# Designing a minibinder against an archaeal antibiotic biosynthesis monooxygenase

Target sequence: MTITLIATMSIREGMMEDAKKALKEGVPKVLANEPGLLEYSPHTVGGKGNENLIIFYEIYKDQEAQKIHGENQRKFDFMHTFGRYVDRNVPVDFKFCSKIL

Starting binder, 87 residues: QLFDLENATPGQRAALRQDESFVRQAQQMEIEQLDMHLNLVQDYLAMAQSPDDEDEEEAEDERLDPEAAEALLAALRRVIERRKAAA

A model of the two together, with the target as the first chain:
């Protein structure tokens, strides 16, 4: 059974373009290295007041794939680069989801 | 108990807000999701502890020290254990 995760993060003021650049470089590498990671796509959020938000839409083949992703995140330069831009004053939110269809 | 709130740094206050959010999320999740949630929180806290940017002065004030990170994980583990025991 697949696992769907929606993760919401806030980016530090003035750093969204840097965050986007880090994601554009890093996300394809993560996908290429993790065959059990079926979806790994960051999105900006439209609307007033959402200028600093990024939502990750993630689908894992199973729980083992999710565990492998977590273990790998510290090994990629992506974690070091992108992590610098995250605003730690705004709580990160994790929601596990189920497809209706 | 996690921090002395009157003397907390900005980073410690941010970590406390984040911990309250993680605990609330764990209280609302399905039992089957709790171990995955804990793994996600561990990964996030490791990121918050890493040396990360060129501005050492600002980075140190926002960085979460390892002892605080361990305390936050212990608090979350207790919530998870209570939920599993009540199920």
């Amino acid at each position: 059974m697949t696992i769907t995760l929606i993760a919401t993060m806030s980016i530090r003021e003035g750093m969204m373009e840097d965050a986007k650049k880090a994601l554009k470089e890093g996300v394809p590498k993560v996908l290429a290295n993790e065959p059990g990671l079926l979806e790994y796509s960051p999105h900006t959020v439209g609307g007033k007041g959402n200028e600093n938000l990024i939502i990750f839409y993630e689908i894992y083949k199973d729980q083992e794939a999710q565990k492998i992703h977590g273990e790998n995140q510290r090994k990629f330069d992506f974690m070091h680069t992108f992590g610098r831009y995250v605003d730690r004053n705004v709580p990160v939110d994790f929601k596990f989801c189920s497809k209706i269809l | 108990q996690l921090f002395d709130l009157e003397n907390a740094t900005p980073g410690q206050r941010a970590a406390l807000r984040q911990d309250e959010s993680f605990v609330r999320q764990a209280q609302q999740m399905e039992i089957e999701q709790l171990d995955m949630h804990l793994n996600l929180v561990q990964d996030y806290l490791a990121m918050a502890q890493s040396p990360d940017d060129e501005d050492e002065e600002e980075a140190e004030d926002e960085r979460l020290d390892p002892e605080a990170a361990e305390a936050l994980l212990a608090a979350l583990r207790r919530v998870i254990e209570r939920r599993k025991a009540a199920a």

The site on this monooxygenase spans strands, helices and loops. Binder helix 1 starts out along target residues Asn89 to Phe94. Helix 2 crosses the target's strand residues Leu5, Phe94 and Phe96 and continues toward its helical residues Gly70, Met79 and Gly83.

All structures and binding effects here are computed by a model, and none is measured. Each candidate is compared with the parent sequence, meaning the best design so far. Substitutions always refer to the binder.

## The rim of the interface

Problem: Binder Ser50, in the loop after helix 2, has no persistent contact with the target. What does S50T do?

Solution: It is predicted to be neutral, and the parent sequence stays. Thr50 only grazes target Arg88, so the extra methyl group probably buries too little surface to matter.

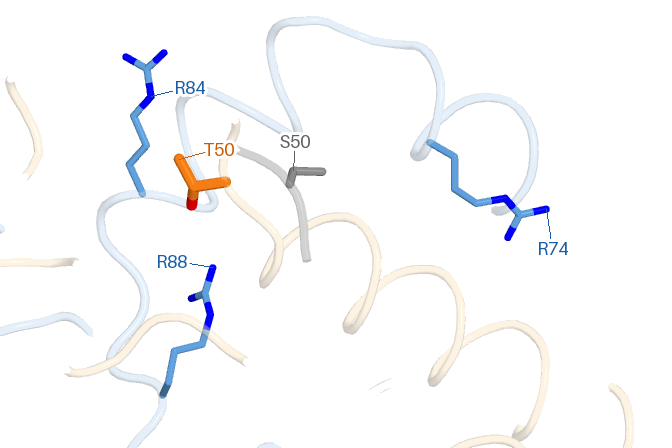
S50T near target Arg74, Arg84 and Arg88, with the old side chain gray, the new one orange and target residues blue. The close-ups each come from a single predicted structure, whose polar contacts are dashed; the text goes by what most predictions agree on, which may be fewer bonds.

Problem: Next door, binder Pro51 also lacks a stable contact. How does the aromatic substitution P51Y fare?

Solution: It ranks about level with the parent and is not kept. Tyr51 merely brushes target Arg88, while binder Gln25 loses its hydrogen bond to the backbone of target Val92. The ring seems to find little to rest against.

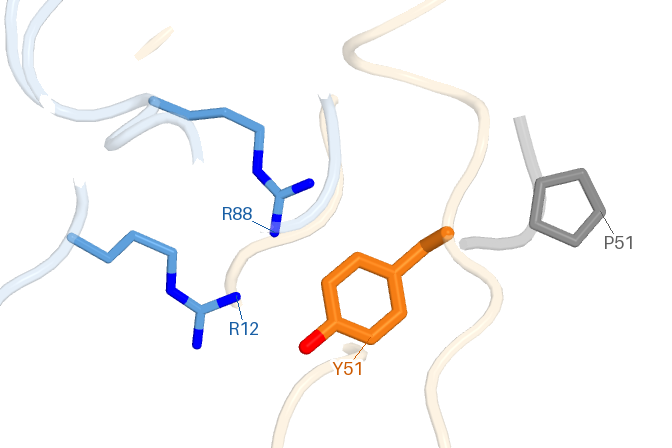
P51Y with target Arg12 and Arg88.

Problem: Binder Gln42, on helix 2, has no regular partner on the target. What follows from adding a charge with Q42E?

Solution: The score is essentially unchanged, so Gln42 remains. Glu42 forms a salt bridge with target Arg74, but an exposed ion pair may gain little over leaving both charges in water.

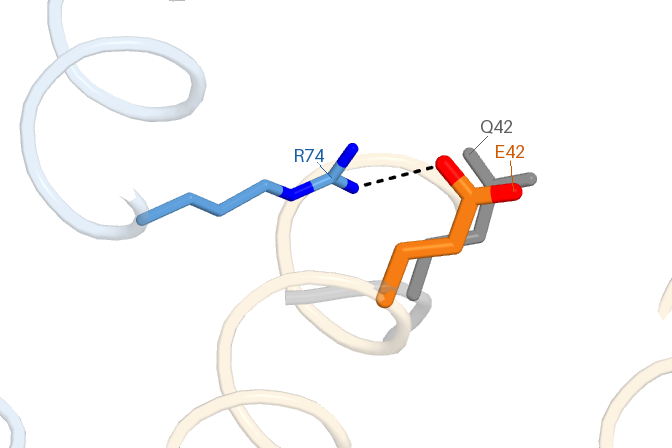
Q42E with target Arg74.

## Helix 1 and the loop after helix 2

Problem: Binder Gln18, on helix 1, lies against target Pro91 and hydrogen bonds to the backbone of Val92. What is the effect of Q18M?

Solution: Q18M is predicted to be beneficial and joins the parent sequence. Met18 gives up the hydrogen bond but packs against both Pro91 and Arg88 of the target. Binder Ala14 also reaches Arg88, and binder Arg17 reaches Pro91, although Phe22 and Met36 each lose a contact. Engaging Arg88, whose long stem offers nonpolar surface, may be what helps.

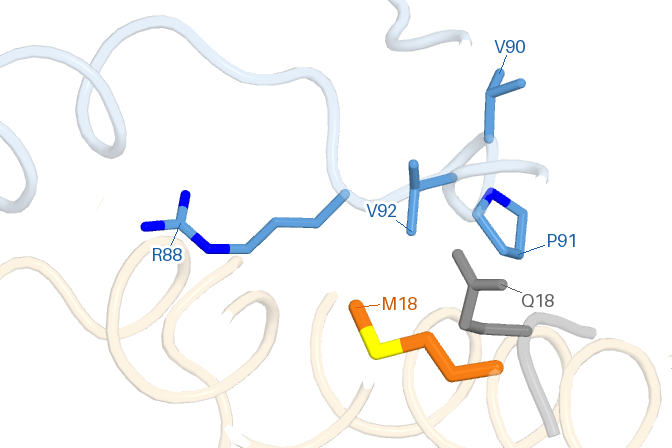
Q18M with target Arg88, Val90, Pro91 and Val92.

Problem: One turn along, binder Ser21 rests on target Pro91. How does S21R compare?

Solution: It is inferior by the score and is dropped. Arg21 hydrogen bonds to the backbone of target Pro91 and touches Asp93. However, binder Ala14 and Met18 leave target Arg88, and binder Gln25 loses its bond to Val92. The long side chain probably disturbs the seating of helix 1.

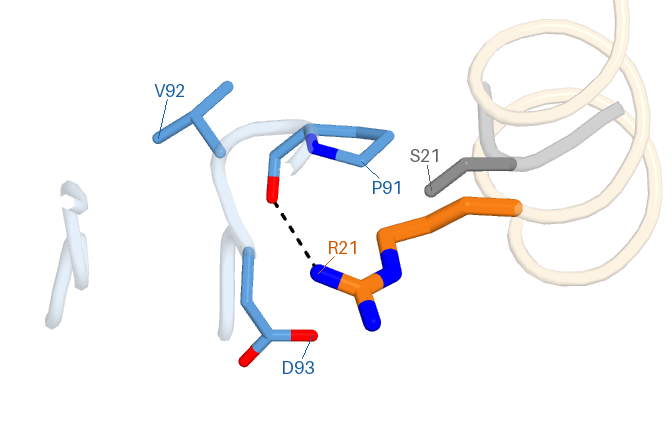
S21R with target Pro91, Val92 and Asp93.

Problem: In the loop after helix 2, binder Asp52 packs and forms a salt bridge with target Arg84, which binder Asp53 scarcely touches. What happens with D52P and D53P together?

Solution: The pair ranks better, and both prolines are carried forward. Pro52 only skims target Arg84 and Arg88, whereas Pro53 nestles against Met15, Arg84 and Tyr85. A backbone hydrogen bond to target Arg88 shifts from binder Ala48 to Met47. New packing and a stiffer loop may outweigh the lost salt bridge, though neither proline can be credited separately.

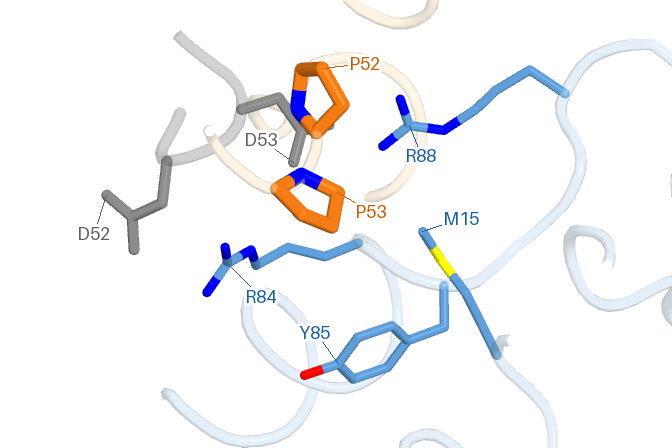
D52P and D53P with target Met15, Arg84, Tyr85 and Arg88, the old binder laid onto the new pose.

## The target's strands and neighbouring loops

Problem: Binder Leu40, on helix 2, sits against target Leu5, Phe94 and Phe96. What does shortening it with L40V do?

Solution: L40V is predicted to be deleterious, so leucine stays. Val40 touches both phenylalanines but no longer reaches Leu5, and binder Tyr44 loses target Met9. Valine probably underfills this hydrophobic patch, and it is also less suited to a helix.

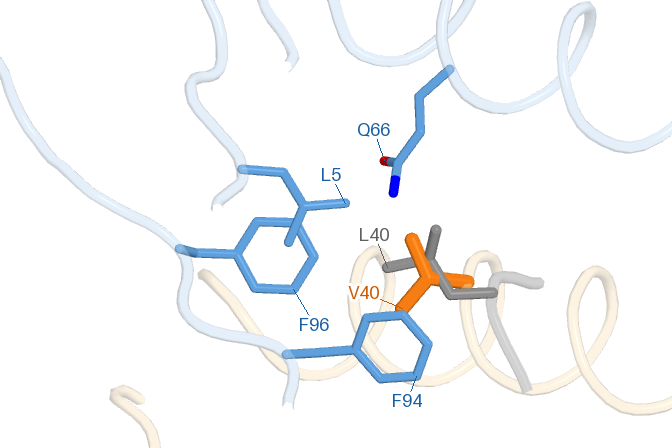
L40V with target Leu5, Gln66, Phe94 and Phe96.

Problem: Binder Ser21 still lies on target Pro91. How does S21F rank?

Solution: It ranks far worse and is discarded. Phe21 packs on target Pro91 and Asp93, but binder Arg17 loses Pro91, and binder Phe22 and Gln25 lose their contacts with Val92. Together with S21R, this suggests that helix 1 passes too close to the target here for a bulky side chain.

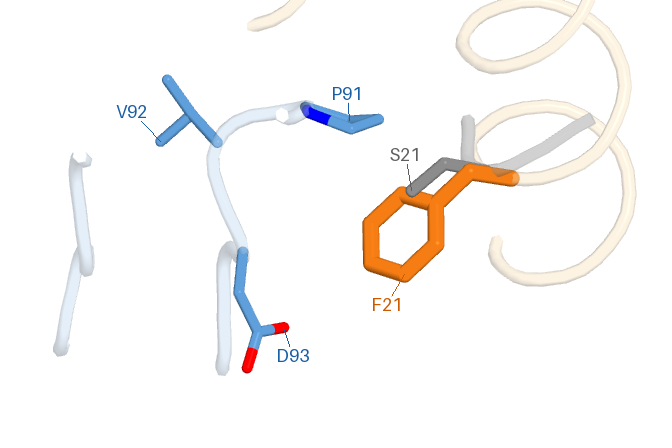
S21F with target Pro91, Val92 and Asp93.

Problem: Binder Met18 contacts target Arg88 and Pro91, while binder Pro53 contacts Met15, Arg84 and Tyr85. What comes of combining M18Q with P53E?

Solution: The candidate is far inferior by the score, and the parent stands. Gln18 regains its hydrogen bond to the backbone of target Val92 but leaves Arg88, and Glu53 finds no lasting partner. The reversal at 18 fits the earlier preference for methionine. Lost packing at 53 probably adds to the cost, though its share is unknown.

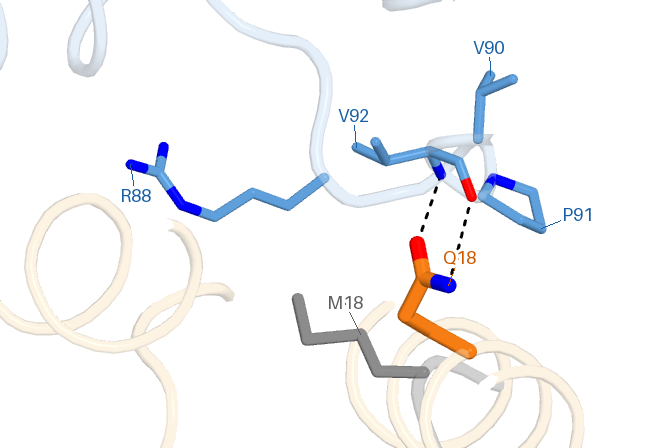
M18Q with target Arg88, Val90, Pro91 and Val92.

Problem: Binder His37, on helix 2, lightly touches target Phe94 and Phe96, and binder Glu56, in the loop, leans on Met15. What do H37N and E56V do together?

Solution: They are predicted to be strongly deleterious and are not kept. The model cannot place this binder with confidence, so there are no reliable contacts to explain the result or to single out either substitution.

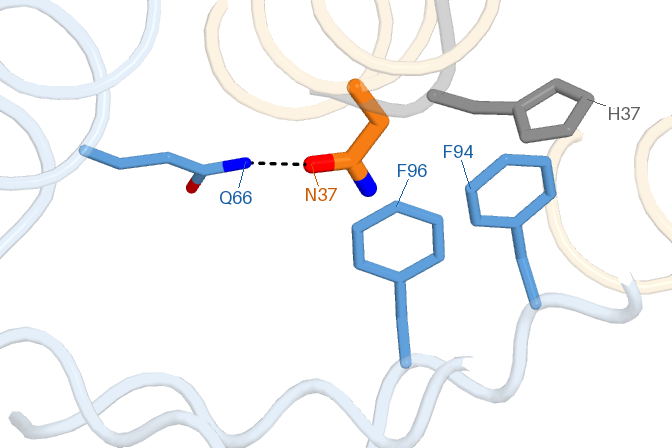
H37N with target Gln66, Phe94 and Phe96.

Problem: Binder Leu40 spans target Leu5, Phe94 and Phe96. What about enlarging it with L40F?

Solution: This candidate ranks worse, leaving leucine in place. Phe40 retains all three partners and adds target Tyr60 and Gln66, while binder Ser50 loses a hydrogen bond to target His80. The added contacts do not explain the decline. Since valine also ranks worse, leucine may simply be the closest fit in size and shape.

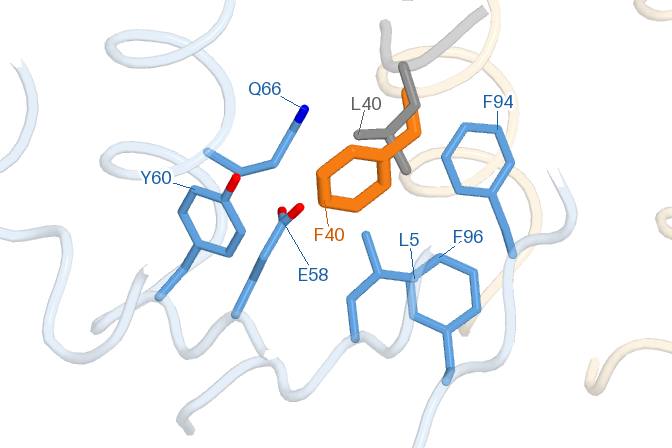
L40F with target Leu5, Glu58, Tyr60, Gln66, Phe94 and Phe96.

## Polar and hydrophobic contacts of both helices

Problem: Binder Met18 lies across target Arg88 and Pro91. How does the charged substitution M18E compare?

Solution: It is predicted to be neutral, and Met18 is retained. Glu18 still packs on Pro91 and forms a salt bridge with Arg88. Methionine and glutamate both engage this arginine, whereas glutamine does not, so reaching it may matter more than the kind of interaction.

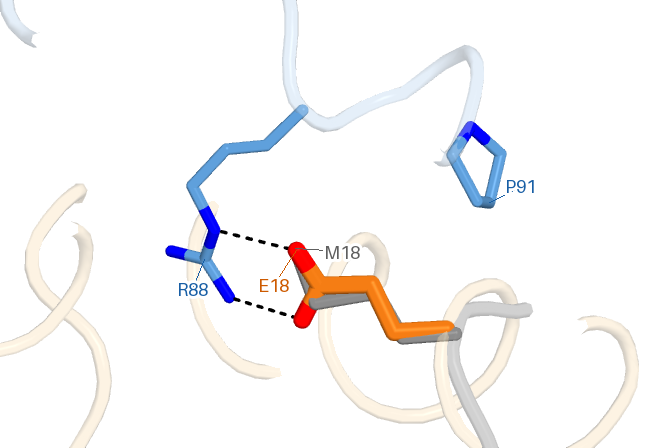
M18E with target Arg88 and Pro91.

Problem: Binder Asp43, on helix 2, sits on target Gly70 and forms a salt bridge with Arg74. Binder Ser50 now hydrogen bonds to target His80 and, through the backbone, to Arg88. What is the result of D43Y with S50N?

Solution: The pair is inferior by the score and is set aside. Asn50 preserves both hydrogen bonds, while Tyr43 trades Gly70 and Arg74 for packing on target Met79. That makes position 43 the likelier cause, although it is not tested alone.

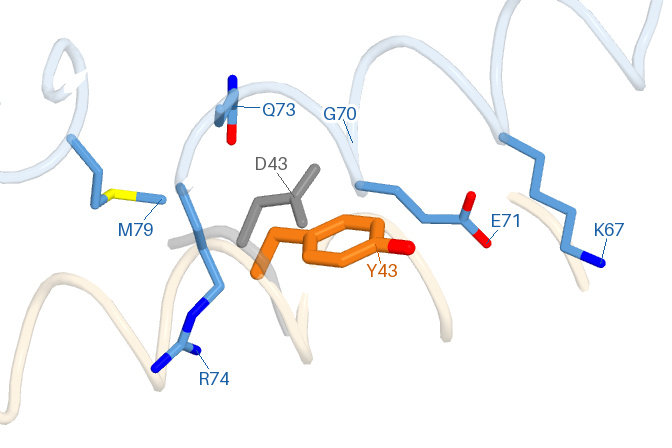
D43Y with target Gly70, Gln73, Arg74 and Met79 among the surrounding residues.

Problem: Binder Phe22, on helix 1, covers target Pro91 and Val92. What does F22M do?

Solution: F22M is predicted to be deleterious, so phenylalanine stays. Met22 touches target Val92 and Phe94 but not Pro91. Binder Arg17 also loses Pro91, and Met18 loses Arg88. A rigid ring may brace this end of the helix better than a flexible chain.

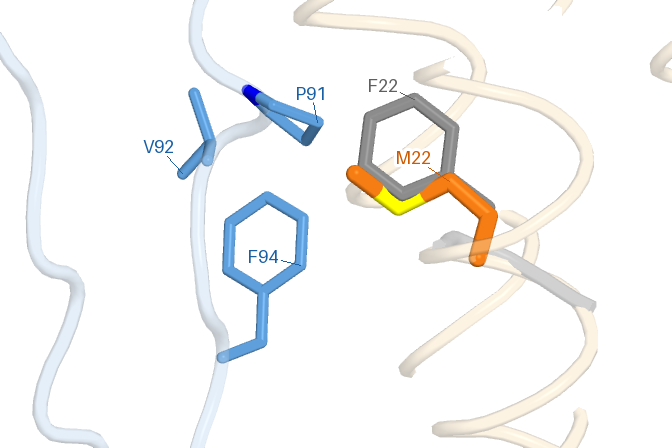
F22M with target Pro91, Val92 and Phe94.

Problem: Binder Gln25, on helix 1, hydrogen bonds to the backbone of target Val92 and Phe94, and binder Asp43 meets Gly70 and Arg74. How do Q25E and D43Q fare together?

Solution: They rank worse, and neither is kept. Glu25 loses both hydrogen bonds and brings a negative charge close to target Asp93. Unlike glutamine, a charged glutamate cannot donate a hydrogen bond to a backbone carbonyl. Gln43 touches target Gln73 but loses Gly70 and the salt bridge. Either change could account for the decline.

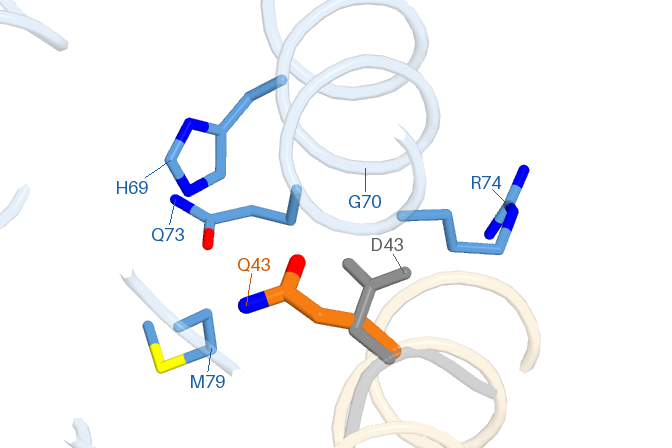
D43Q with target His69, Gly70, Gln73, Arg74 and Met79.

Problem: Binder Met47, on helix 2, packs against target Met79, Gly83 and Val86, with a backbone hydrogen bond to Arg88. What is the effect of M47L?

Solution: The candidate is comparable by the score, so the parent is unchanged. Leu47 keeps Gly83 and Val86 and exchanges Met79 for Phe82, while binder Ala48 takes up the backbone bond to Arg88. This patch appears to accept either medium-sized hydrophobic side chain.

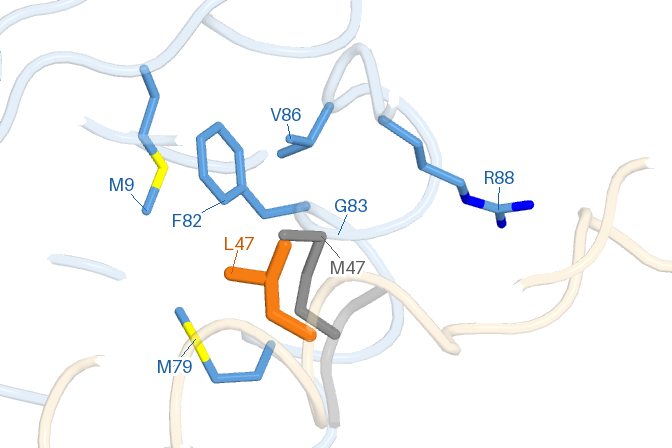
M47L with target Met9, Met79, Phe82, Gly83, Val86 and Arg88.

Problem: Binder His37 makes only glancing contact with target Phe94 and Phe96. What does H37F do?

Solution: It is superior by the score and enters the parent sequence. Phe37 packs against Phe94. Binder Arg17, Gln25 and Glu62 gain contacts with target Asn89, Asp93 and Arg88 respectively, while binder Ser50 loses its bond to His80. A nonpolar ring probably suits this aromatic surface better than a polar side chain.

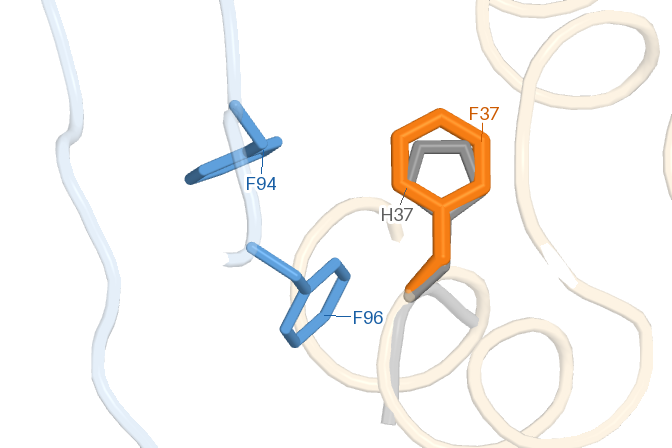
H37F with target Phe94 and Phe96.

## The whole interface

The best design carries Q18M, H37F, D52P and D53P. It ranks far better than the start, and its interface is predicted with confidence.

Final sequence: QLFDLENATPGQRAALRMDESFVRQAQQMEIEQLDMFLNLVQDYLAMAQSPPPEDEEEAEDERLDPEAAEALLAALRRVIERRKAAA

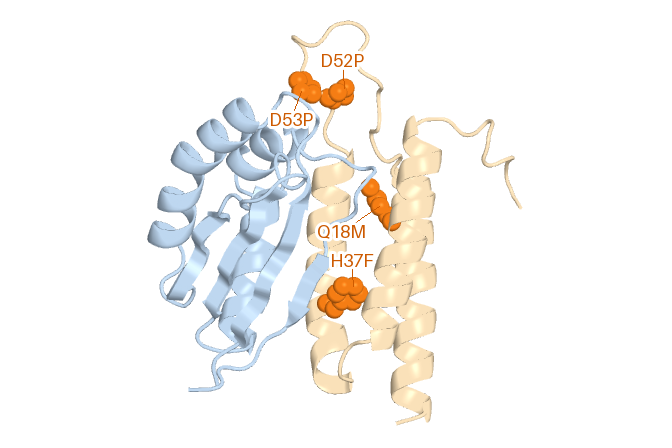
The final complex, with the target pale blue, the binder pale orange and the side chains that differ from the start as orange spheres.

The predictions favor a hydrophobic centre over target Leu5, Phe94 and Phe96, with leucine at binder position 40 and phenylalanine at 37, supported by Met29, Met36 and Tyr44. Methionine or leucine at binder position 47 covers target Gly83 and Val86.

On helix 1, they favor methionine or glutamate at 18 to reach target Arg88, a small residue at 21, and phenylalanine at 22 over target Pro91 and Val92. Binder Gln25, bonded to the target backbone, and Asp43, paired with target Arg74, also look worth keeping, though both were changed only in paired substitutions. In the loop, prolines at 52 and 53 are favored together, with Pro53 against target Met15, Arg84 and Tyr85.

The predictions argue against bulk at binder position 21, valine or phenylalanine at 40, and the combination of Asn37 with Val56. A negative charge facing target Asp93 is probably best avoided too. Glancing contacts or an extra salt bridge at the rim bring no predicted gain in binding.